Researcher: The target is a BppU N-terminal domain-containing protein from Mesorhizobium: MTCVVYVDNTNLIEVVGLKSAIEGSFVNDADVSVTVKDAEGTNVSGQTWPATLTYVTASEGNYRGIIEDDVALTAGTTYYAHIDANAGANRIGHWEFAFVARTRRAT

The starting nanobody, numbered sequentially along its chain, is: EVQLVESGGGLVQPGGSLRLSCAASGGDFSYALIGWFRQAPGKEREFVAAIFWNNGKAAYADSVKGRFTISADNSKNTAYLQMNSLKPEDTAVYYCAKYDGMEPADWGQGTLVTVSS

Co-folded model of the target and the binder:
């Protein structure tokens, strides 16, 4: 899984193998979402947050979404992706991932 | 360092009410997922309720639905568990925890709730 998000680019974001630690089973029916924030805790502009990660049909706990190319990232700046999963009862979770925005290199 | 301190436990009669508090410190809890768990003597710790602090969305175990309400006060960094219509089987030590992913990870020390005639 890459920790790089590119400025002025559509980026794929995935949750792979979402699993209930308490039940020990893959969670295929969660509402999964992401919000990207700056270091001040402010939502980054250019996309509606939270953004949905859609369940990948017939997968075992896989969800996919995008960070849109209009999202206002500054190269070299650290941002935070907050991911929430909610399938009710004890099948819930919250993650935070830091990433540094990059420009794509020309070949 | 994350610290969670439970309070509000005590002795209550069946059908009574009690409000537990979970005071959080030592970190940023604006987007935290905070849960309540309980452990009765001779039993495994079980999930009771959880709340996403950013939007107030809550989840409950089936055994407490309709009787318990979880809430949060961001200005006080405190989560609450309102327990109504208490039964003897609700007797337990109640713990709050901050989630890391789908696992409760940072635990408080617990507060005892006894429901007895």
């Amino acid at each position: 899984m890459t920790c790089v998000v590119y400025v002025d680019n559509t980026n794929l974001i995935e949750v792979v193998g979402l699993k209930s630690a308490i039940e020990g089973s893959f969670v295929n029916d969660a509402d999964v979402s992401v919000t990207v924030k700056d270091a001040e805790g402010t939502n980054v502009s250019g996309q509606t947050w939270p953004a949905t990660l859609t369940y990948v049909t017939a997968s075992e706990g896989n969800y996919r979404g995008i960070i849109e190319d209009d999202v206002a990232l500054t190269a070299g700046t650290t941002y935070y992706a907050h991911i929430d999963a909610n399938a009710g009862a004890n099948r819930i979770g919250h993650w935070e991932f830091a990433f540094v925005a990059r420009t794509r290199r020309a070949t | 360092e994350v610290q969670l301190v439970e309070s509000g436990g005590g002795l209550v009669q069946p059908g009574g009410s009690l409000r537990l508090s979970c005071a959080a410190s030592g970190g940023d809890f604006s987007y935290a997922l905070i849960g309540w768990f309980r452990q009765a003597p001779g039993k495994e710790r079980e999930f009771v309720a959880a709340i996403f602090w950013n939007n107030g969305k809550a989840a409950y175990a089936d055994s407490v639905k309709g009787r318990f309400t979880i809430s949060a006060d961001n200005s006080k960094n405190t989560a609450y568990l309102q327990m109504n219509s208490l039964k003897p089987e609700d007797t337990a030590v109640y713990y709050c925890a901050k989630y890391d992913g789908m696992e409760p990870a940072d635990w408080g020390q617990g507060t005892l709730v006894t429901v007895s005639s």

Modeller: All structures and binding outcomes here are predictions from modelled complexes, not measurements.

Researcher: The first trial is D28T+D100S. In the binder, Asp28 of CDR1 has no stable target contact, and Asp100 of CDR3 grazes target His94. What happens?

Modeller: Predicted affinity increases, and this becomes the template. Thr28 and Ser100 are as uninvolved as the aspartates were, though binder Phe52 gains contact with target Ala85. Removing negative charge may help, but the contacts offer no clear explanation.

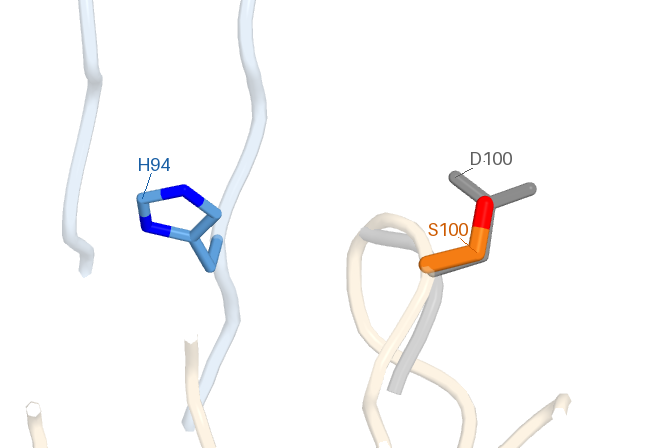
D100S beside target His94, with the old side chain gray, the new one orange and the target blue. Only one of the repeated predictions is pictured each time, with dashes for its possible hydrogen bonds; the text goes by what most predictions agree on, which may be fewer bonds.

Researcher: What about L33I+Y99D? Binder Leu33 in CDR1 rests on target Ile92, Gly93 and His94, and Tyr99 in CDR3 shares that isoleucine.

Modeller: Predicted affinity decreases sharply, so the template stays. The variant has no reliable placement. Aspartate probably suits the nonpolar target Ile92 poorly, and isoleucine branches closer to the backbone than leucine, which may spoil the fit.

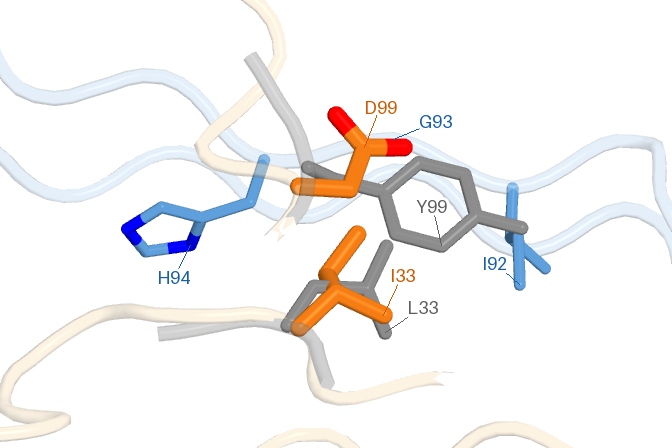
L33I+Y99D overlaid on the template's pose, with target Ile92, Gly93 and His94.

Researcher: Y31D+L33S replaces the same leucine. Binder Tyr31 lies against target Lys37, Gly41 and His82, hydrogen-bonds to the Gly41 backbone, and bonds through its own backbone to target His94. What follows?

Modeller: There is a large decrease in predicted affinity, and neither mutation is kept. The binding geometry is uncertain. Both replacements are small and polar, so lost packing is a plausible cause.

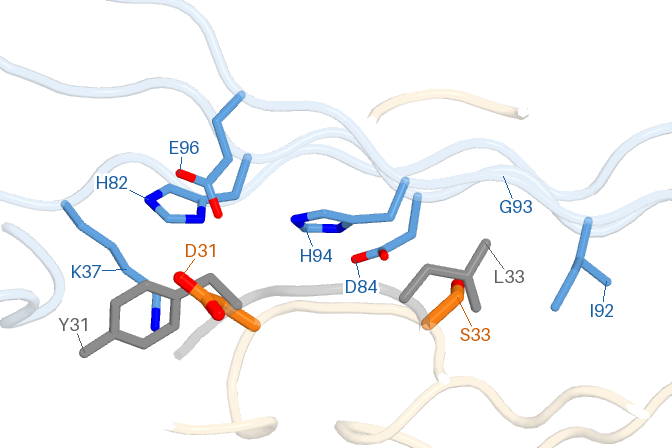
Y31D+L33S with target Lys37, His82, Ile92 and His94.

Researcher: In A32G+M102D, binder Ala32 only brushes target His94, while Met102 in CDR3 contacts target Leu18, Arg91, Ile92 and Trp95. How does it fare?

Modeller: Predicted affinity increases, and both mutations enter the template. Asp102 retains only the contact with target Trp95. Binder Asn54 in CDR2 gains hydrogen bonds to target His82 and Asp84, while binder Tyr31 loses its hold on target Lys37, His82 and His94. The loops may settle differently, favoring those new bonds, but neither mutation can be credited alone.

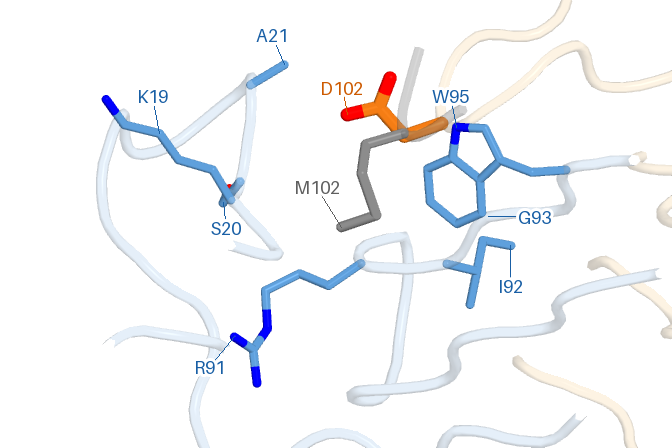
M102D with target Ala21, Arg91, Ile92 and Trp95.

Researcher: Binder Asn54 now hydrogen-bonds to target Lys37, His82 and Asp84, and binder Tyr99 still meets target Ile92. What does N54Y+Y99V do?

Modeller: It greatly decreases predicted affinity and is dropped. No dependable pose emerges. Tyrosine probably cannot reproduce the compact amide's mix of hydrogen-bond donor and acceptor, and valine may be too short to reach target Ile92.

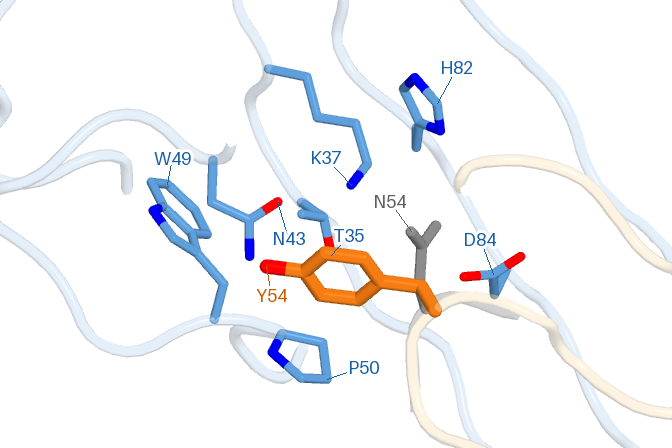
N54Y overlaid on the template's pose, with target Thr35, Lys37, His82 and Asp84.

Researcher: And Y31L+A50W? Binder Tyr31 no longer has a lasting contact, and Ala50 in CDR2 just reaches target Ile92.

Modeller: Predicted affinity increases, making this the template. Leu31 stays out of steady contact, while Trp50 lies against target Ile92 and hydrogen-bonds to the backbone of target Ala89. Binder Asn54 gains packing on target Thr35, and binder Lys98 forms a salt bridge with target Glu96. The framework's Phe47 gives up target Ala89, Asn90 and Ile92. An indole offers both a broad nonpolar face and a hydrogen-bond donor, which plausibly suits this spot, although Y31L may also contribute.

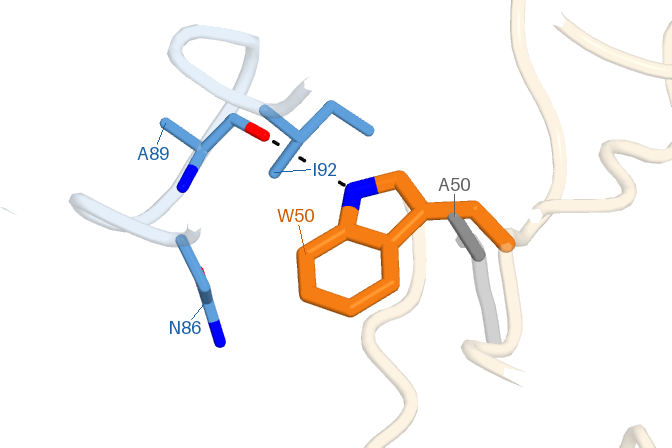
A50W with target Asn86, Ala89 and Ile92.

Researcher: W53M+A58T changes two CDR2 residues, neither in steady contact with the target. Does it matter?

Modeller: Predicted affinity increases, and both mutations are carried forward. Neither Met53 nor Thr58 engages the target consistently, so the contacts leave this gain unexplained.

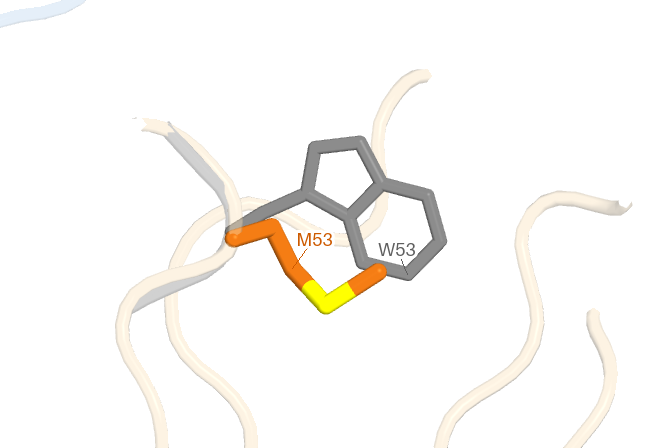
W53M, with no target residue near enough to draw.

Researcher: What about W50A+D102I? Binder Trp50 contacts target Ala89 and Ile92, and binder Asp102 now hydrogen-bonds to the backbone of target Ala21.

Modeller: Predicted affinity decreases steeply, and the template stands. Ala50 hardly reaches target Ile92, while Ile102 packs against target Ala21 and Trp95 without the hydrogen bond. Binder Phe29 and Phe47 pick up contacts, but binder Lys98 loses its salt bridge and binder Asn54 leaves target Thr35. The added packing apparently cannot replace the indole and the polar links.

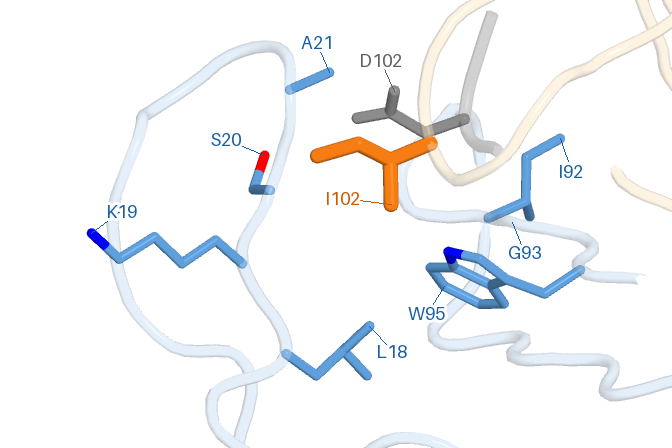
D102I with target Ala21, Ile92 and Trp95.

Researcher: T28V+S30Y sits in CDR1, where Thr28 skims target Ala39 and Glu40, and Ser30 rests against target Lys37. What is the result?

Modeller: A large decrease in predicted affinity rules it out. Val28 has no stable contact. Tyr30 reaches target Lys37 and His82, but binder Asn54 loses its hydrogen bond to that histidine. The larger ring may disturb the neighboring polar network.

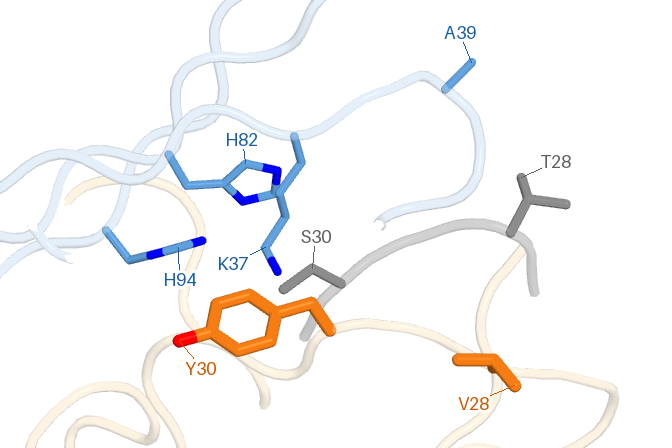
T28V+S30Y with target Lys37, Ala39, His82 and His94.

Researcher: How does L33F+S100T compare? Binder Leu33 covers target Ile92, Gly93 and His94, and binder Ser100 lightly touches that histidine.

Modeller: Predicted affinity decreases greatly, with no trustworthy pose, so the template is retained. Isoleucine, serine and phenylalanine at binder position 33 all accompany large losses. That suggests leucine's particular shape matters on this strand, though each came with a second mutation.

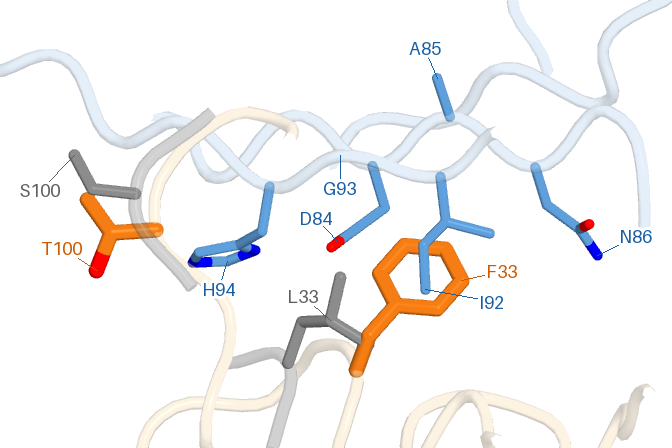
L33F+S100T with target Asp84, Ile92, Gly93 and His94.

Researcher: Consider N54L+D102G. Binder Asn54 touches target Thr35 and bonds to Lys37, His82 and Asp84 there, while binder Asp102 bonds to target Ala21.

Modeller: This pair sharply decreases predicted affinity and is set aside. Leu54 leans on target Thr35 and Lys37, and Gly102 makes only glancing contacts. Leucine is close to asparagine in size, but its side chain cannot hydrogen-bond, so the missing bonds at both positions are the likely cost.

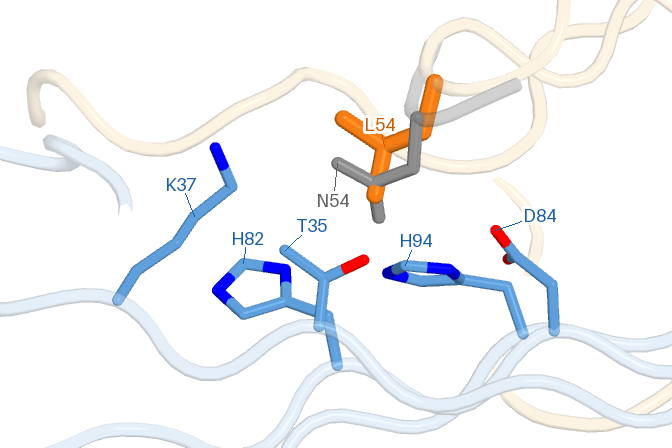
N54L with target Thr35, Lys37, His82 and Asp84.

Researcher: W50P+G101Y replaces the tryptophan on target Ala89 and Ile92, and the CDR3 glycine that bonds backbone to backbone with target His94. What happens?

Modeller: Predicted affinity decreases heavily, leaving the template unchanged. Tyr101 keeps the backbone bond and adds contact with target Trp95. Pro50 meets target Ile92 but has no donor for target Ala89. Binder Phe47 and Phe52 gain packing, yet the salt bridge to target Glu96 and the contact with target Thr35 disappear. Both also vanished in the W50A variant, suggesting that the tryptophan helps position the whole binder.

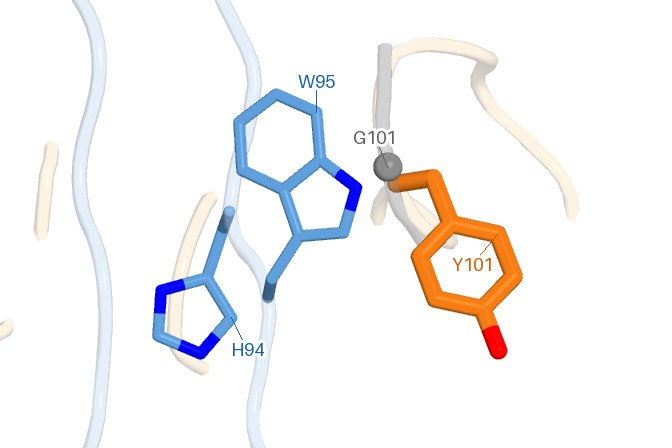
G101Y with target His94 and Trp95.

Researcher: Binder Gly32 and Ser100 each only graze target His94. What does G32K+S100G give?

Modeller: It gives a large decrease in predicted affinity and is discarded. The binder cannot be placed with confidence. A long lysine may not fit where alanine and glycine do, and glycine at position 100 could loosen CDR3.

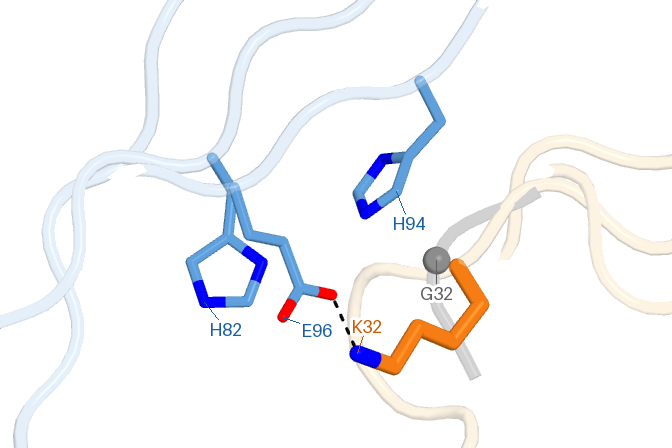
G32K with target His82, His94 and Glu96.

Researcher: And S30H+G101Y? Binder Ser30 contacts target Lys37, and binder Gly101 has its backbone bond to target His94.

Modeller: Predicted affinity decreases strongly, so neither is adopted. His30 packs against target Gly41, Tyr80 and His82, also hydrogen-bonding to that histidine. Tyr101 again keeps its bond and reaches target Trp95. These added contacts do not explain the loss, though both positions may simply favor small residues.

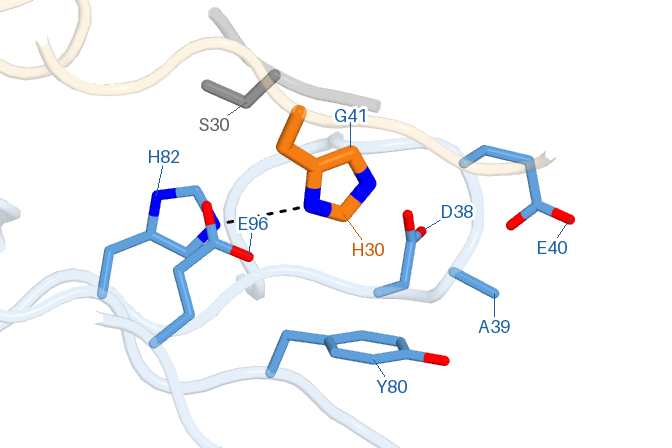
S30H with target Gly41, Tyr80 and His82.

Researcher: In F52V+D102L, Phe52 of CDR2 lies across target Asp84, Asn86 and Ile92, and binder Asp102 bonds to target Ala21. How does that go?

Modeller: Predicted affinity decreases by a wide margin, and the template holds. With no reliable pose, I can only infer that valine cannot span the ring's footprint, while leucine gives up a polar link.

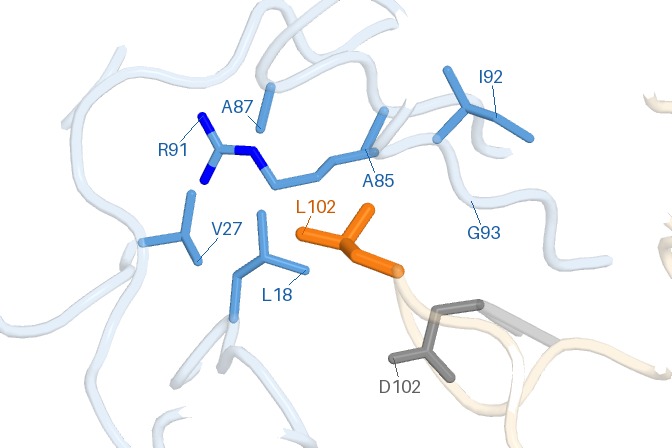
D102L with target Leu18, Arg91, Ile92 and Gly93.

Researcher: What about G32I+D102E, changing the glycine near target His94 and the aspartate bonded to target Ala21?

Modeller: The decrease in predicted affinity is large, and the pair is dropped. Its placement is uncertain. Glutamate preserves the charge but may be too long for the same bond. Alternatively, isoleucine may crowd binder position 32, as suspected for lysine.

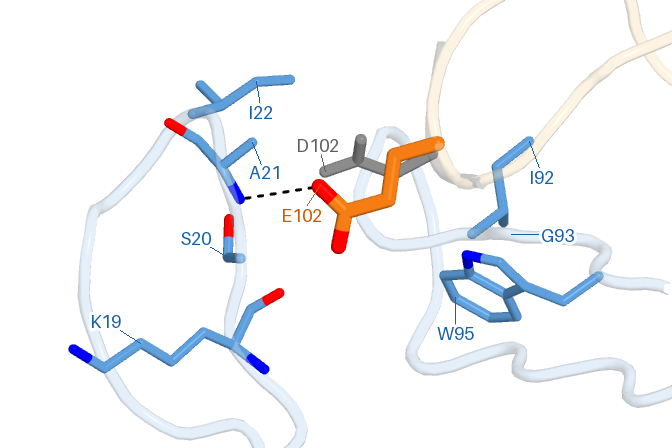
D102E with target Lys19, Ser20, Ala21 and Trp95.

Researcher: N54D+D102M changes the amide bonded to target Lys37, His82 and Asp84, and restores methionine in place of the aspartate on target Ala21. What is predicted?

Modeller: Predicted affinity decreases, though less severely, and the template stays. Asp54 forms a salt bridge with target Lys37 but sits near the negative target Asp84, where repulsion probably offsets the benefit. Met102 packs against target Arg91, Ile92 and Trp95, without the bond to target Ala21.

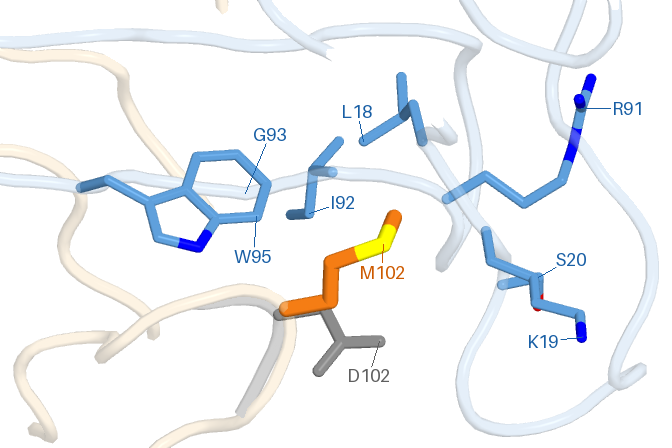
D102M with target Arg91, Ile92 and Trp95.

Researcher: W50A+N54Y replaces the tryptophan on target Ala89 and Ile92 together with that same bonded asparagine. What follows?

Modeller: Predicted affinity decreases sharply, and neither mutation is kept. Ala50 merely brushes target Ile92, and Tyr54 scarcely meets target Lys37. Binder Ser30 gains a hydrogen bond to target Glu96 and binder Phe47 regains packing, but binder Lys98 loses its salt bridge. Losing both CDR2 anchors likely outweighs those gains.

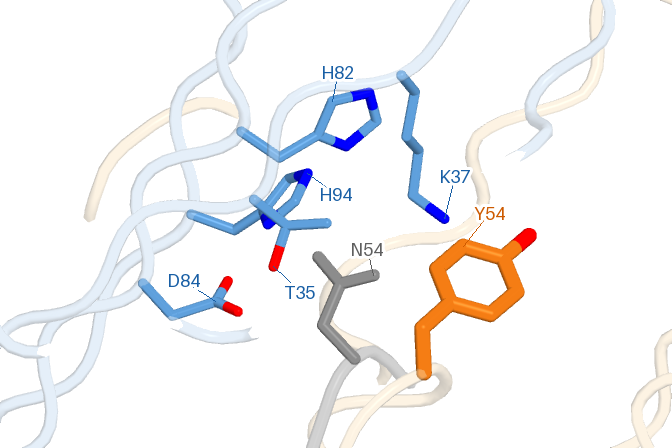
N54Y with target Thr35, Lys37, His82 and Asp84.

Researcher: Which design is best overall?

Modeller: The template carrying D28T+Y31L+A32G+A50W+W53M+A58T+D100S+M102D has far higher predicted affinity than the start, and a confidently modelled interface. Its sequence is: EVQLVESGGGLVQPGGSLRLSCAASGGTFSLGLIGWFRQAPGKEREFVAWIFMNNGKTAYADSVKGRFTISADNSKNTAYLQMNSLKPEDTAVYYCAKYSGDEPADWGQGTLVTVSS

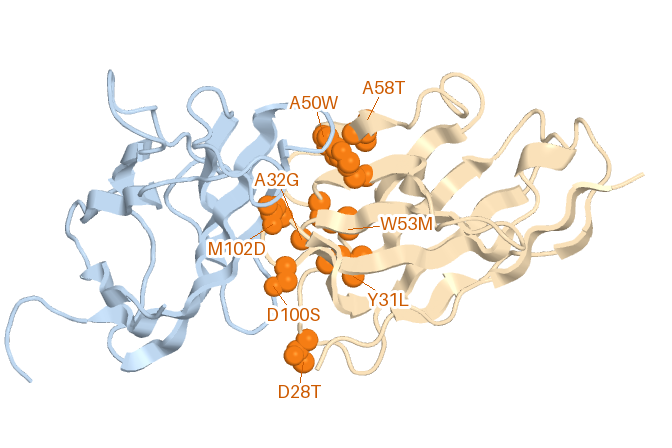
The final complex, with the target pale blue, the binder pale orange and side chains that differ from the start as orange spheres.

Researcher: What does this target want from a binder?

Modeller: The predictions favor nonpolar and aromatic side chains around target Ile92, supplied by binder Leu33, Trp50, Phe52 and Tyr99, with the tryptophan also bonding to the backbone of target Ala89. They favor a neutral amide at binder position 54, where it can serve target Lys37, His82 and Asp84 together. In CDR3, Lys98 pairs with target Glu96, Gly101 bonds to the backbone of target His94, and Asp102 to that of target Ala21.

Because mutations came in pairs, each individual preference is an inference. Still, the predictions argue against bulk at binder positions 30, 32 and 101, reshaping Leu33, shrinking the aromatic residues, or trading the hydrogen bonds of Asn54 and Asp102 for nonpolar packing.